# Minibinder variants against a carrier domain-containing protein

The target is a carrier domain-containing protein from Pseudomonadota.

Target sequence: MQDQLNEMLTEAIKSQDPYLEQPVDLSLGRDAKLYAEAGQLDSLSLVTIIADLEEKIFKSLGVRLQLANERDLAVENSPFNTFGQMIDYIEARVREALQKTAEIA

Starting binder: FFKLLRDFLAIFKGPEVSERVRNQLRQNPDKILNIVESWVEEIEEEAEKEDSEELEELLKEAEKLLKKVEKTVKEIKKEENS

Computed backbone of the complex, before any changes:
């Protein structure tokens, strides 16, 4: 699962590079900074990436998520600071949704 | 608290949307509009739970943002149909 999410997030981030002052530096792997004080993403780019991910996750995994939920984004240190935090957040949300679906079945 | 929304408001601040912002919106206009709509709903729900002047002001700002994003998306779609 994380390998699929890793690929999806990487693709989504790279699609925003033309609109950024500098491309997002993914060379640090999980520690790559995204939406952080030192990161390259602004709020519009982050929201665009999240929207793209929600669609990719639905097409690939069959799960509809709302990752751009303001309640989850209202924390001071959102899960979108680094690549790894974002992957862990997304995986937790996917597993939660899959578990709920399995309980119904 | 609401940091992402406040940063988003700053991007759309002023009477006109920058060309860079318009270009980014062209990628996913409907999805971004839907996200902003959901933010307004979430703030409305929080304002119902808590009678806060800060939340009421934030709601007003979010509604202005929604109208501006709606207008921009409509303009983008009109350009595509022309």
């Amino acid at each position: 699962m994380q390998d699929q999410l890793n690929e999806m997030l990487t693709e989504a981030i790279k699609s925003q590079d033309p609109y950024l002052e500098q491309p997002v530096d993914l060379s640090l792997g999980r520690d790559a900074k995204l939406y952080a004080e030192a990161g390259q993403l602004d709020s519009l780019s982050l929201v665009t990436i999240i929207a793209d991910l929600e669609e990719k996750i639905f097409k690939s995994l069959g799960v509809r998520l709302q990752l751009a939920n303001e309640r989850d984004l209202a924390v001071e240190n959102s899960p979108f600071n680094t690549f790894g935090q974002m992957i862990d957040y997304i995986e937790a949300r996917v597993r939660e949704a899959l578990q709920k679906t399995a309980e119904i079945a | 608290f609401f940091k992402l929304l406040r940063d988003f408001l700053a991007i759309f601040k002023g009477p006109e949307v920058s060309e860079r912002v318009r270009n980014q919106l062209r990628q996913n206009p409907d999805k971004i509009l839907n996200i902003v709509e959901s933010w307004v709903e979430e703030i409305e729900e929080e304002a119902e739970k808590e009678d806060s002047e800060e939340l009421e002001e934030l709601l007003k700002e979010a509604e202005k943002l929604l109208k501006k994003v709606e207008k921009t998306v409509k303009e983008i779609k009109k350009e595509e149909n022309s």

Every structure and every effect on binding described here comes from computation, not from experiment.

## 1. Lysine 31 to tyrosine, glutamate 45 to threonine

The mutant with lysine 31 to tyrosine and glutamate 45 to threonine is predicted to bind much like the starting design, our first baseline. In the binder's third helix, Tyr31 trades a salt bridge to target Glu55 for a hydrogen bond to Glu54 and packing on Val47. Thr45 gives up the salt bridge to target Arg71. Gains and losses may cancel, and neither edit is kept.

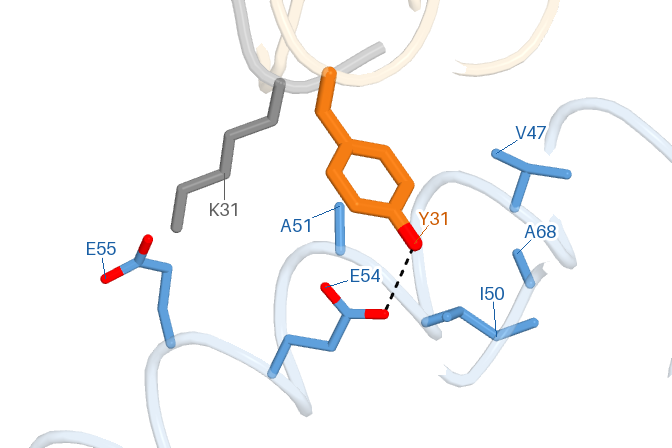
Lysine 31 (gray) to tyrosine (orange), with target residues including Val47, Ala51, Glu54 and Glu55 in blue. Only one of the repeated predictions is pictured each time, with dashes for its possible hydrogen bonds; a bond that most other predictions lack is treated as absent in the text.

## 2. Phenylalanine 8 to methionine

On changing phenylalanine 8 to methionine, predicted binding stays put. From the first helix, Phe8 lies against target Ser43, Leu44 and Val47. Methionine keeps only the Ser43 contacts, including a backbone hydrogen bond. The ring's wider packing seems dispensable in this background, but Phe8 stays.

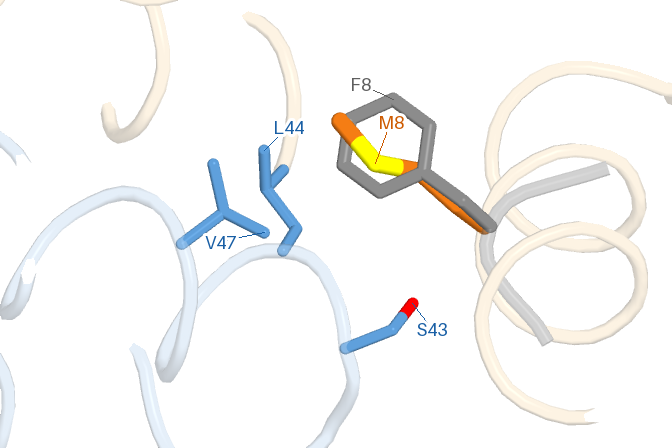
Phenylalanine 8 to methionine, with target Ser43, Leu44 and Val47.

## 3. Phenylalanine 8 to serine, lysine 31 to arginine

Modeled here are phenylalanine 8 to serine and lysine 31 to arginine, which appear to leave binding unaffected. Ser8 loses the hydrophobic packing but adds a side-chain hydrogen bond to target Ser43. Arg31 moves the salt bridge from target Glu55 to Glu54 and approaches the like charge of Arg64. The new bond may offset some losses; the baseline is unchanged.

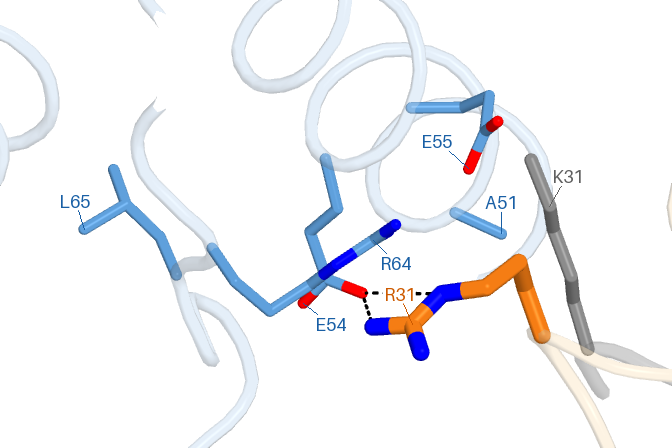
Lysine 31 to arginine, with target Ala51, Glu54, Glu55 and Arg64.

## 4. Leucine 9 to alanine, valine 17 to leucine

For leucine 9 to alanine with valine 17 to leucine, computed affinity holds steady. Neither position, in the first helix and the following loop, has a stable target contact before or after. Elsewhere, binder Glu42 and Glu45 lose polar contacts with target Arg71 at no evident cost. The edits are dropped.

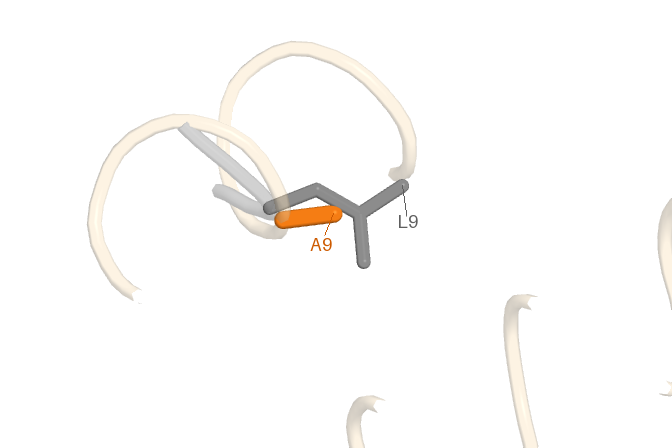
Leucine 9 to alanine, with no target residue near enough to draw.

## 5. Isoleucine 11 to histidine

With isoleucine 11 to histidine in place, the binder is predicted to outbind the baseline. Ile11, in the first helix, simply rests against target Asp42 and Leu44. Histidine keeps the Leu44 contact and hydrogen-bonds to target Ser43, while binder Leu4 and Asp7 gain backbone hydrogen bonds to target Glu70 and Ser43, respectively. A ring that both packs and hydrogen-bonds probably suits this partly polar patch better than a plain hydrocarbon. This mutant becomes the baseline.

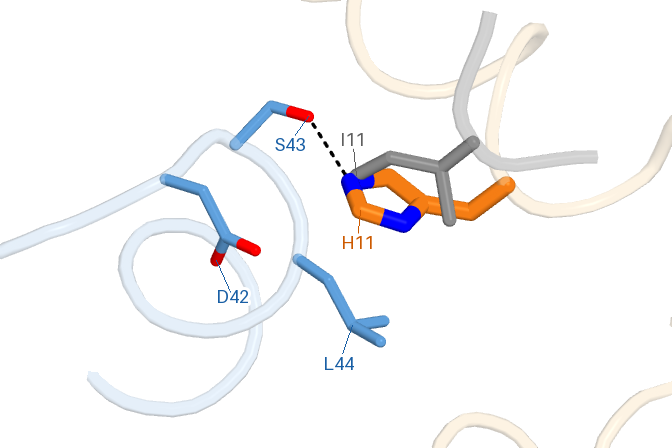
Isoleucine 11 to histidine, with target Asp42, Ser43 and Leu44.

## 6. Phenylalanine 2 to leucine, isoleucine 35 to valine

Phenylalanine 2 to leucine with isoleucine 35 to valine is predicted to be affinity-lowering. In the N-terminal loop, Leu2 loses the contact Phe2 makes with target Glu70, and the backbones of binder Leu4 and Leu5 release that residue too. In the third helix, Val35 keeps target Val47 but touches Ala68 instead of Ala51. A loosened N-terminus is a plausible cause, though neither edit is tested alone. The baseline stands.

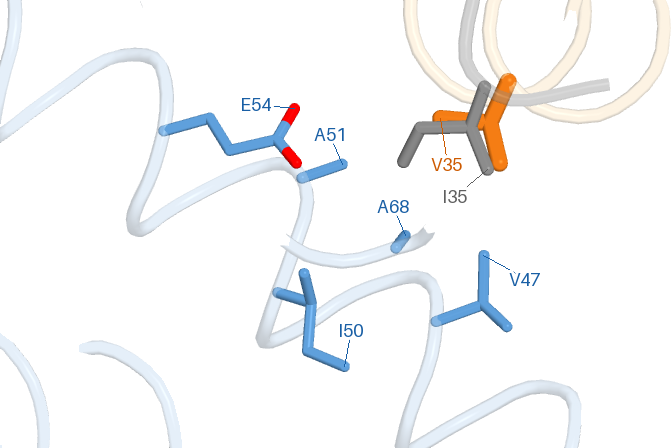
Isoleucine 35 to valine, with target Val47, Ala51 and Ala68.

## 7. Glutamate 42 to valine

The glutamate 42 to valine mutant is expected to bind about as well as the baseline. Glu42, in the third helix, lies along target Asn69 and Glu70 and hydrogen-bonds to the Glu70 backbone. Valine cannot make that side-chain bond and leans on target Arg71 instead. The exchange looks even, and Glu42 is retained.

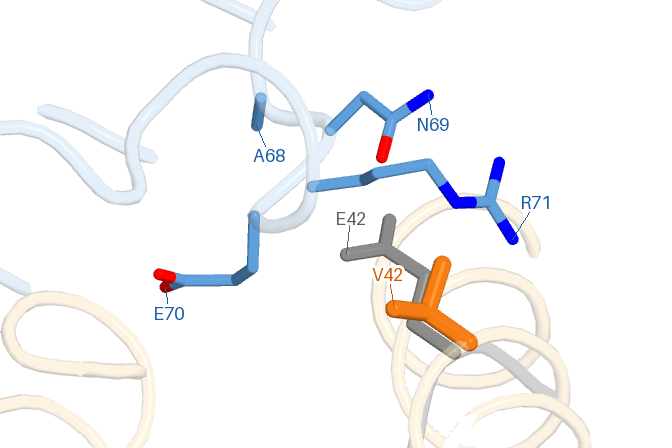
Glutamate 42 to valine, with target Asn69, Glu70 and Arg71.

## 8. Glutamate 42 to lysine

On changing glutamate 42 to lysine, modeled binding stays level. Lysine still touches target Glu70 but makes no hydrogen bond there. Binder Leu4 also loses its backbone bond to Glu70, and binder Glu45 its salt bridge to target Arg71. The contacts do not explain why these losses are tolerated. Lysine is not adopted.

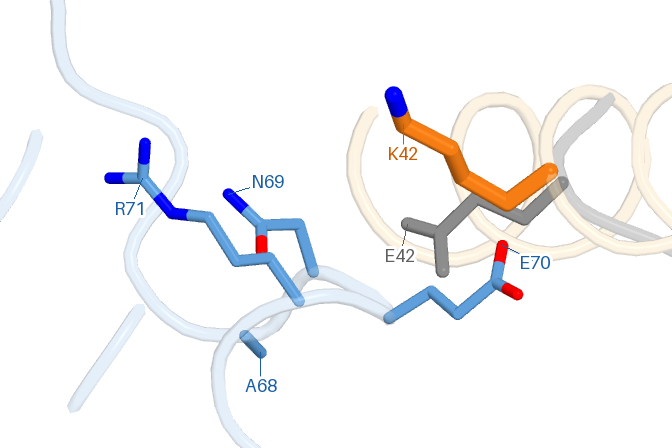
Glutamate 42 to lysine, with target Asn69, Glu70 and Arg71.

## 9. Arginine 20 to tyrosine, glutamine 24 to tyrosine

This model carries arginine 20 to tyrosine and glutamine 24 to tyrosine, and predicted binding is essentially unaffected. Both sit in the second helix. Tyr20 keeps target Leu44 but forfeits the Asp42 salt bridge and Ser45 hydrogen bond. Tyr24 swaps a hydrogen bond to target Gln16 for one to the Tyr19 backbone and adds packing against Ser45. One edit may compensate for the other; neither goes forward.

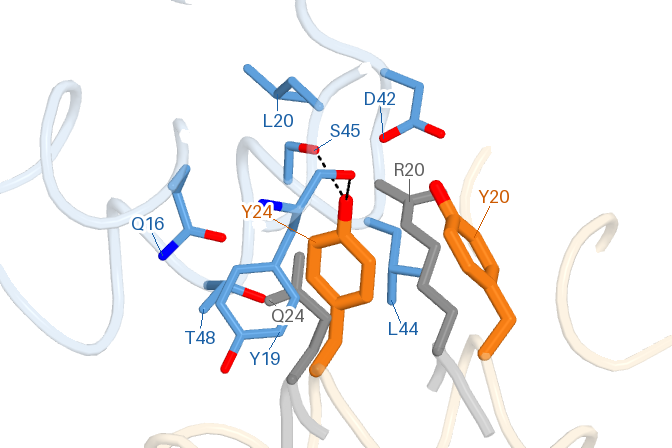
Arginine 20 and glutamine 24 to tyrosine, with target Gln16, Tyr19, Asp42, Leu44 and Ser45.

## 10. Leucine 4 to tryptophan, valine 21 to tryptophan

For leucine 4 to tryptophan with valine 21 to tryptophan, predicted affinity declines. Leu4, in the first helix, nestles among target Tyr35, Ser43, Leu46 and Val47. Trp4 reaches target Leu73 and hydrogen-bonds to Tyr35, but loses Leu46 and its backbone bond to Glu70. Binder Leu5 and Asp7 lose hydrogen bonds too, while Trp21 touches target Leu44 as valine does. Bulk at position 4 may unseat the helix, although Trp21 could contribute. Both edits are discarded.

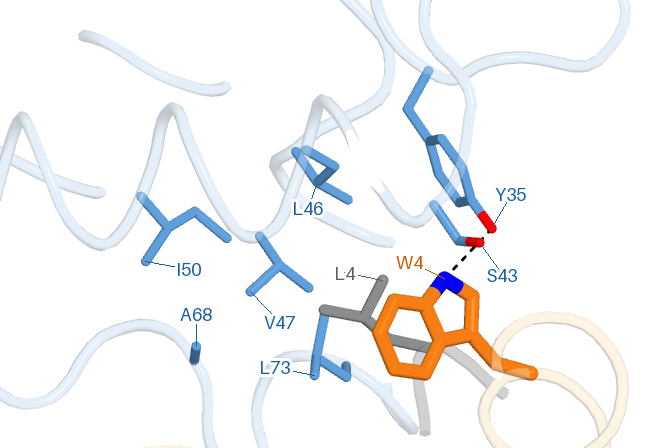
Leucine 4 to tryptophan, with target Tyr35, Ser43, Leu46, Val47 and Leu73.

## 11. Phenylalanine 1 to glutamine, glutamine 24 to histidine

With phenylalanine 1 to glutamine and glutamine 24 to histidine, the binder is predicted to bind more tightly than the baseline. The terminal Gln1 gives up a contact with target Ala74. His24 loses the hydrogen bond to target Gln16, keeps the one to Ser45, and extends its packing from Tyr19 and Leu44 to Thr48. A compact polar ring may fit this surface better, but its effect cannot be separated from that of Gln1. Both enter the baseline.

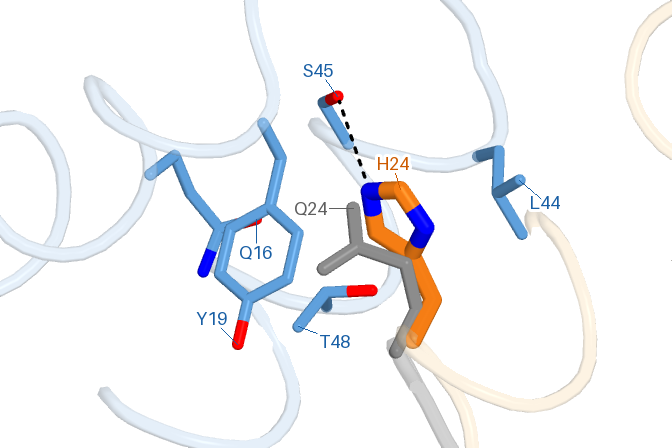
Glutamine 24 to histidine, with target Gln16, Tyr19, Leu44, Ser45 and Thr48.

## 12. Histidine 24 to tyrosine, glutamate 42 to asparagine

Histidine 24 to tyrosine with glutamate 42 to asparagine is computed to be affinity-preserving. Tyr24 covers much the same surface, hydrogen-bonding to the backbone of target Tyr19 instead of to Ser45. Asn42 replaces bonds to the backbone of target Glu70 and Arg71 with one to Asn69. Each finds another polar partner, which may explain the tie. The baseline is retained.

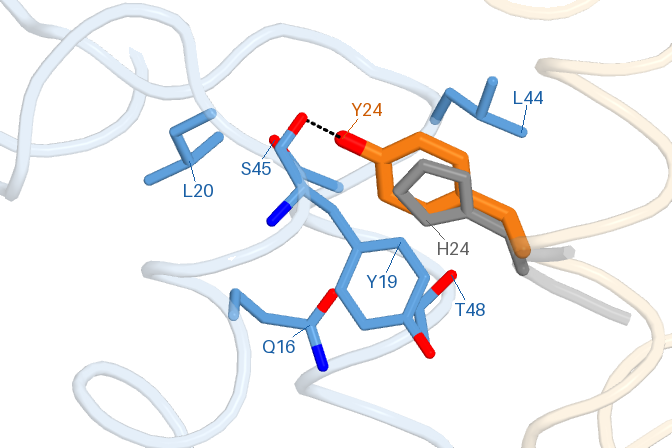
Histidine 24 to tyrosine, with target Tyr19, Leu44, Ser45 and Thr48.

## 13. Leucine 4 to phenylalanine, asparagine 28 to leucine

The mutant with leucine 4 to phenylalanine and asparagine 28 to leucine is expected to bind less avidly than the baseline. Phe4 keeps leucine's packing partners and adds target Leu73, but loses the backbone bond to Glu70. In the loop before the third helix, Leu28 gives up a hydrogen bond to target Glu55 and puts a nonpolar group against Asp52. Either extra bulk or lost polarity could be responsible, and neither edit is kept.

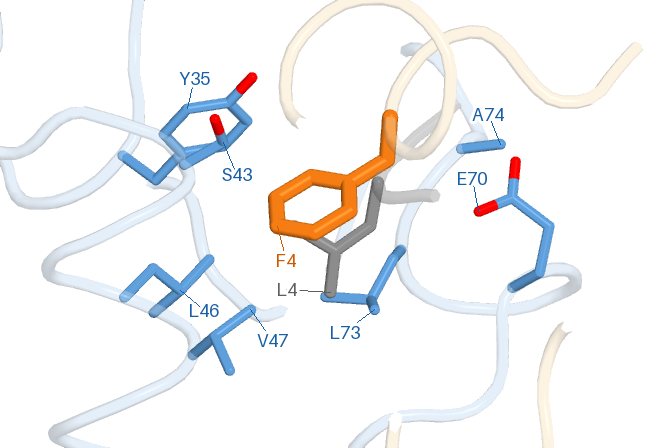
Leucine 4 to phenylalanine, with target Tyr35, Leu46, Val47, Glu70 and Leu73.

## 14. Aspartate 7 to asparagine, glutamate 46 to lysine

After aspartate 7 to asparagine and glutamate 46 to lysine, predicted binding stays where it is. In the first helix, Asn7 preserves the hydrogen bonds to target Tyr35 and Ser43, suggesting that they need no charge. Glu46, in the third helix, only grazes target Arg71, and lysine makes no lasting contact. The baseline stays.

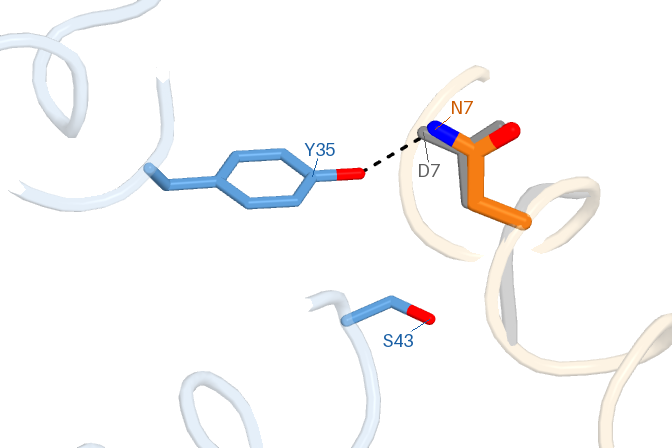
Aspartate 7 to asparagine, with target Tyr35 and Ser43.

## 15. Phenylalanine 8 to methionine

Phenylalanine 8 to methionine is modeled again, now on the baseline carrying Gln1, His11 and His24, and it appears to impair binding. Methionine keeps the contacts with target Ser43, Leu44 and Val47, so these offer no explanation. Farther away, binder Ser38 loses its hydrogen bond to target Gln66, and binder Trp39 its packing on target Ala68. The same edit is neutral in mutant 2, so its effect seems to depend on the background. Phe8 remains.

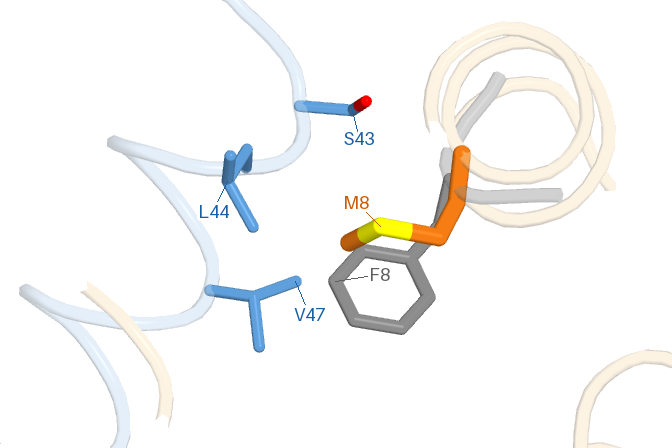
Phenylalanine 8 to methionine, beside target Ser43, Leu44 and Val47.

## 16. Leucine 5 to phenylalanine, serine 38 to asparagine

For leucine 5 to phenylalanine with serine 38 to asparagine, computed affinity improves. Phe5, in the first helix, makes the same backbone bond to target Glu70 as leucine. Asn38, in the third, merely brushes target Gln66, to which serine hydrogen-bonds. Binder Leu4 gains packing on target Leu73, perhaps reflecting a better-seated helix, but the contacts do not clearly account for the gain. The pair joins the baseline.

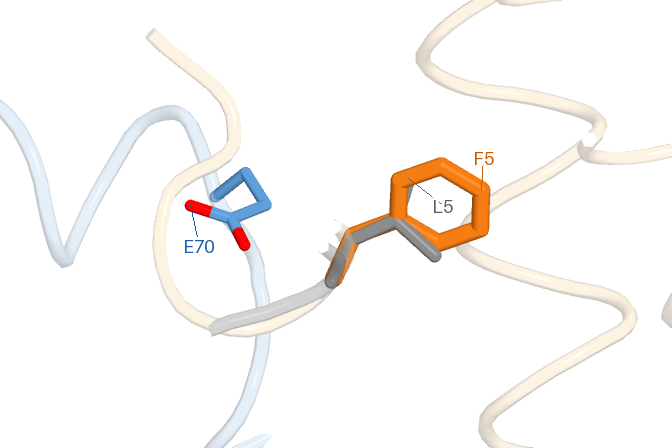
Leucine 5 to phenylalanine, with target Glu70.

## 17. Glutamate 42 to alanine, glutamate 45 to aspartate

With glutamate 42 to alanine and glutamate 45 to aspartate, the binder is predicted to underperform the baseline. Ala42 loses the hydrogen bonds to the backbone of target Glu70 and Arg71. The shorter Asp45 scarcely reaches Arg71, and the salt bridges from binder positions 45 and 46 both disappear. Earlier mutants tolerate replacing Glu42 or Glu45, so weakening the whole acidic cluster may be what costs here. Neither edit is kept.

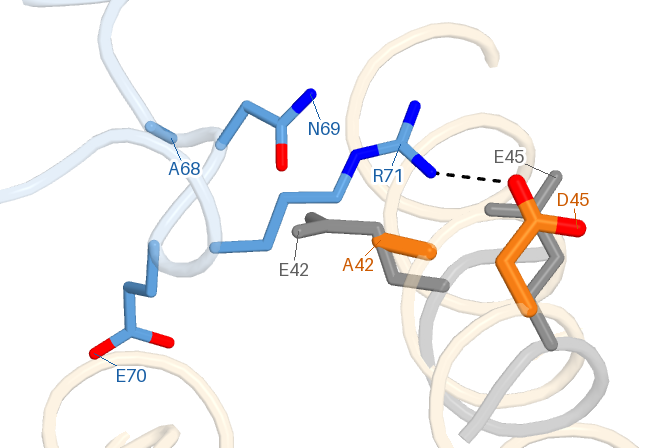
Glutamate 42 to alanine and glutamate 45 to aspartate, with target Asn69, Glu70 and Arg71.

## The best design and what the target wants

Mutant 16 is the best overall, with a confidently modeled interface and far better predicted binding than the start. It differs from the start in carrying Gln1, Phe5, His11, His24 and Asn38.

Final binder: QFKLFRDFLAHFKGPEVSERVRNHLRQNPDKILNIVENWVEEIEEEAEKEDSEELEELLKEAEKLLKKVEKTVKEIKKEENS

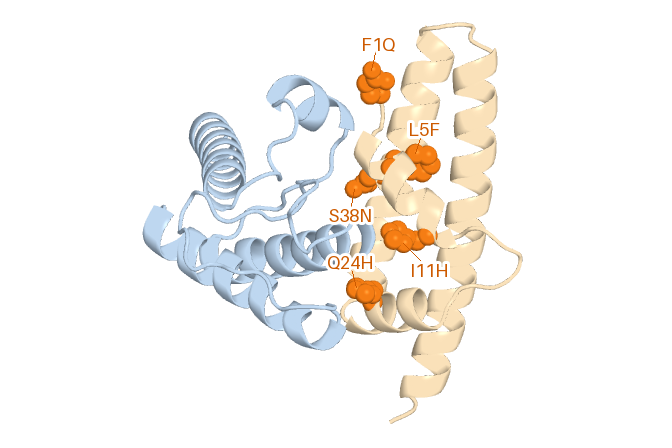
The final complex, with the target pale blue, the binder pale orange and side chains that differ from the start as orange spheres.

The predictions favor a hydrophobic center, with binder Leu4, Phe8, Ile35 and Trp39 gathered around target Val47. Beside it they favor side chains that both pack and hydrogen-bond: binder His11 and His24 rest on target Leu44 while bonding to Ser43 and Ser45, respectively. Of the retained edits, only His11 is shown to help on its own.

Around this center, the preferred models have a hydrogen-bonding group at binder position 7 for target Tyr35, an N-terminal backbone close to target Glu70, and long acidic side chains near target Arg71. Binder positions 20, 31 and 42 accept some variation, as does 24, where tyrosine also serves in paired edits.

The predictions disfavor methionine at binder position 8 in the improved background. With less certainty, since these edits come in pairs, they also argue against aromatic bulk at 4, a nonpolar residue at 28, smaller side chains at 2 and 35, and shortening 42 and 45 together.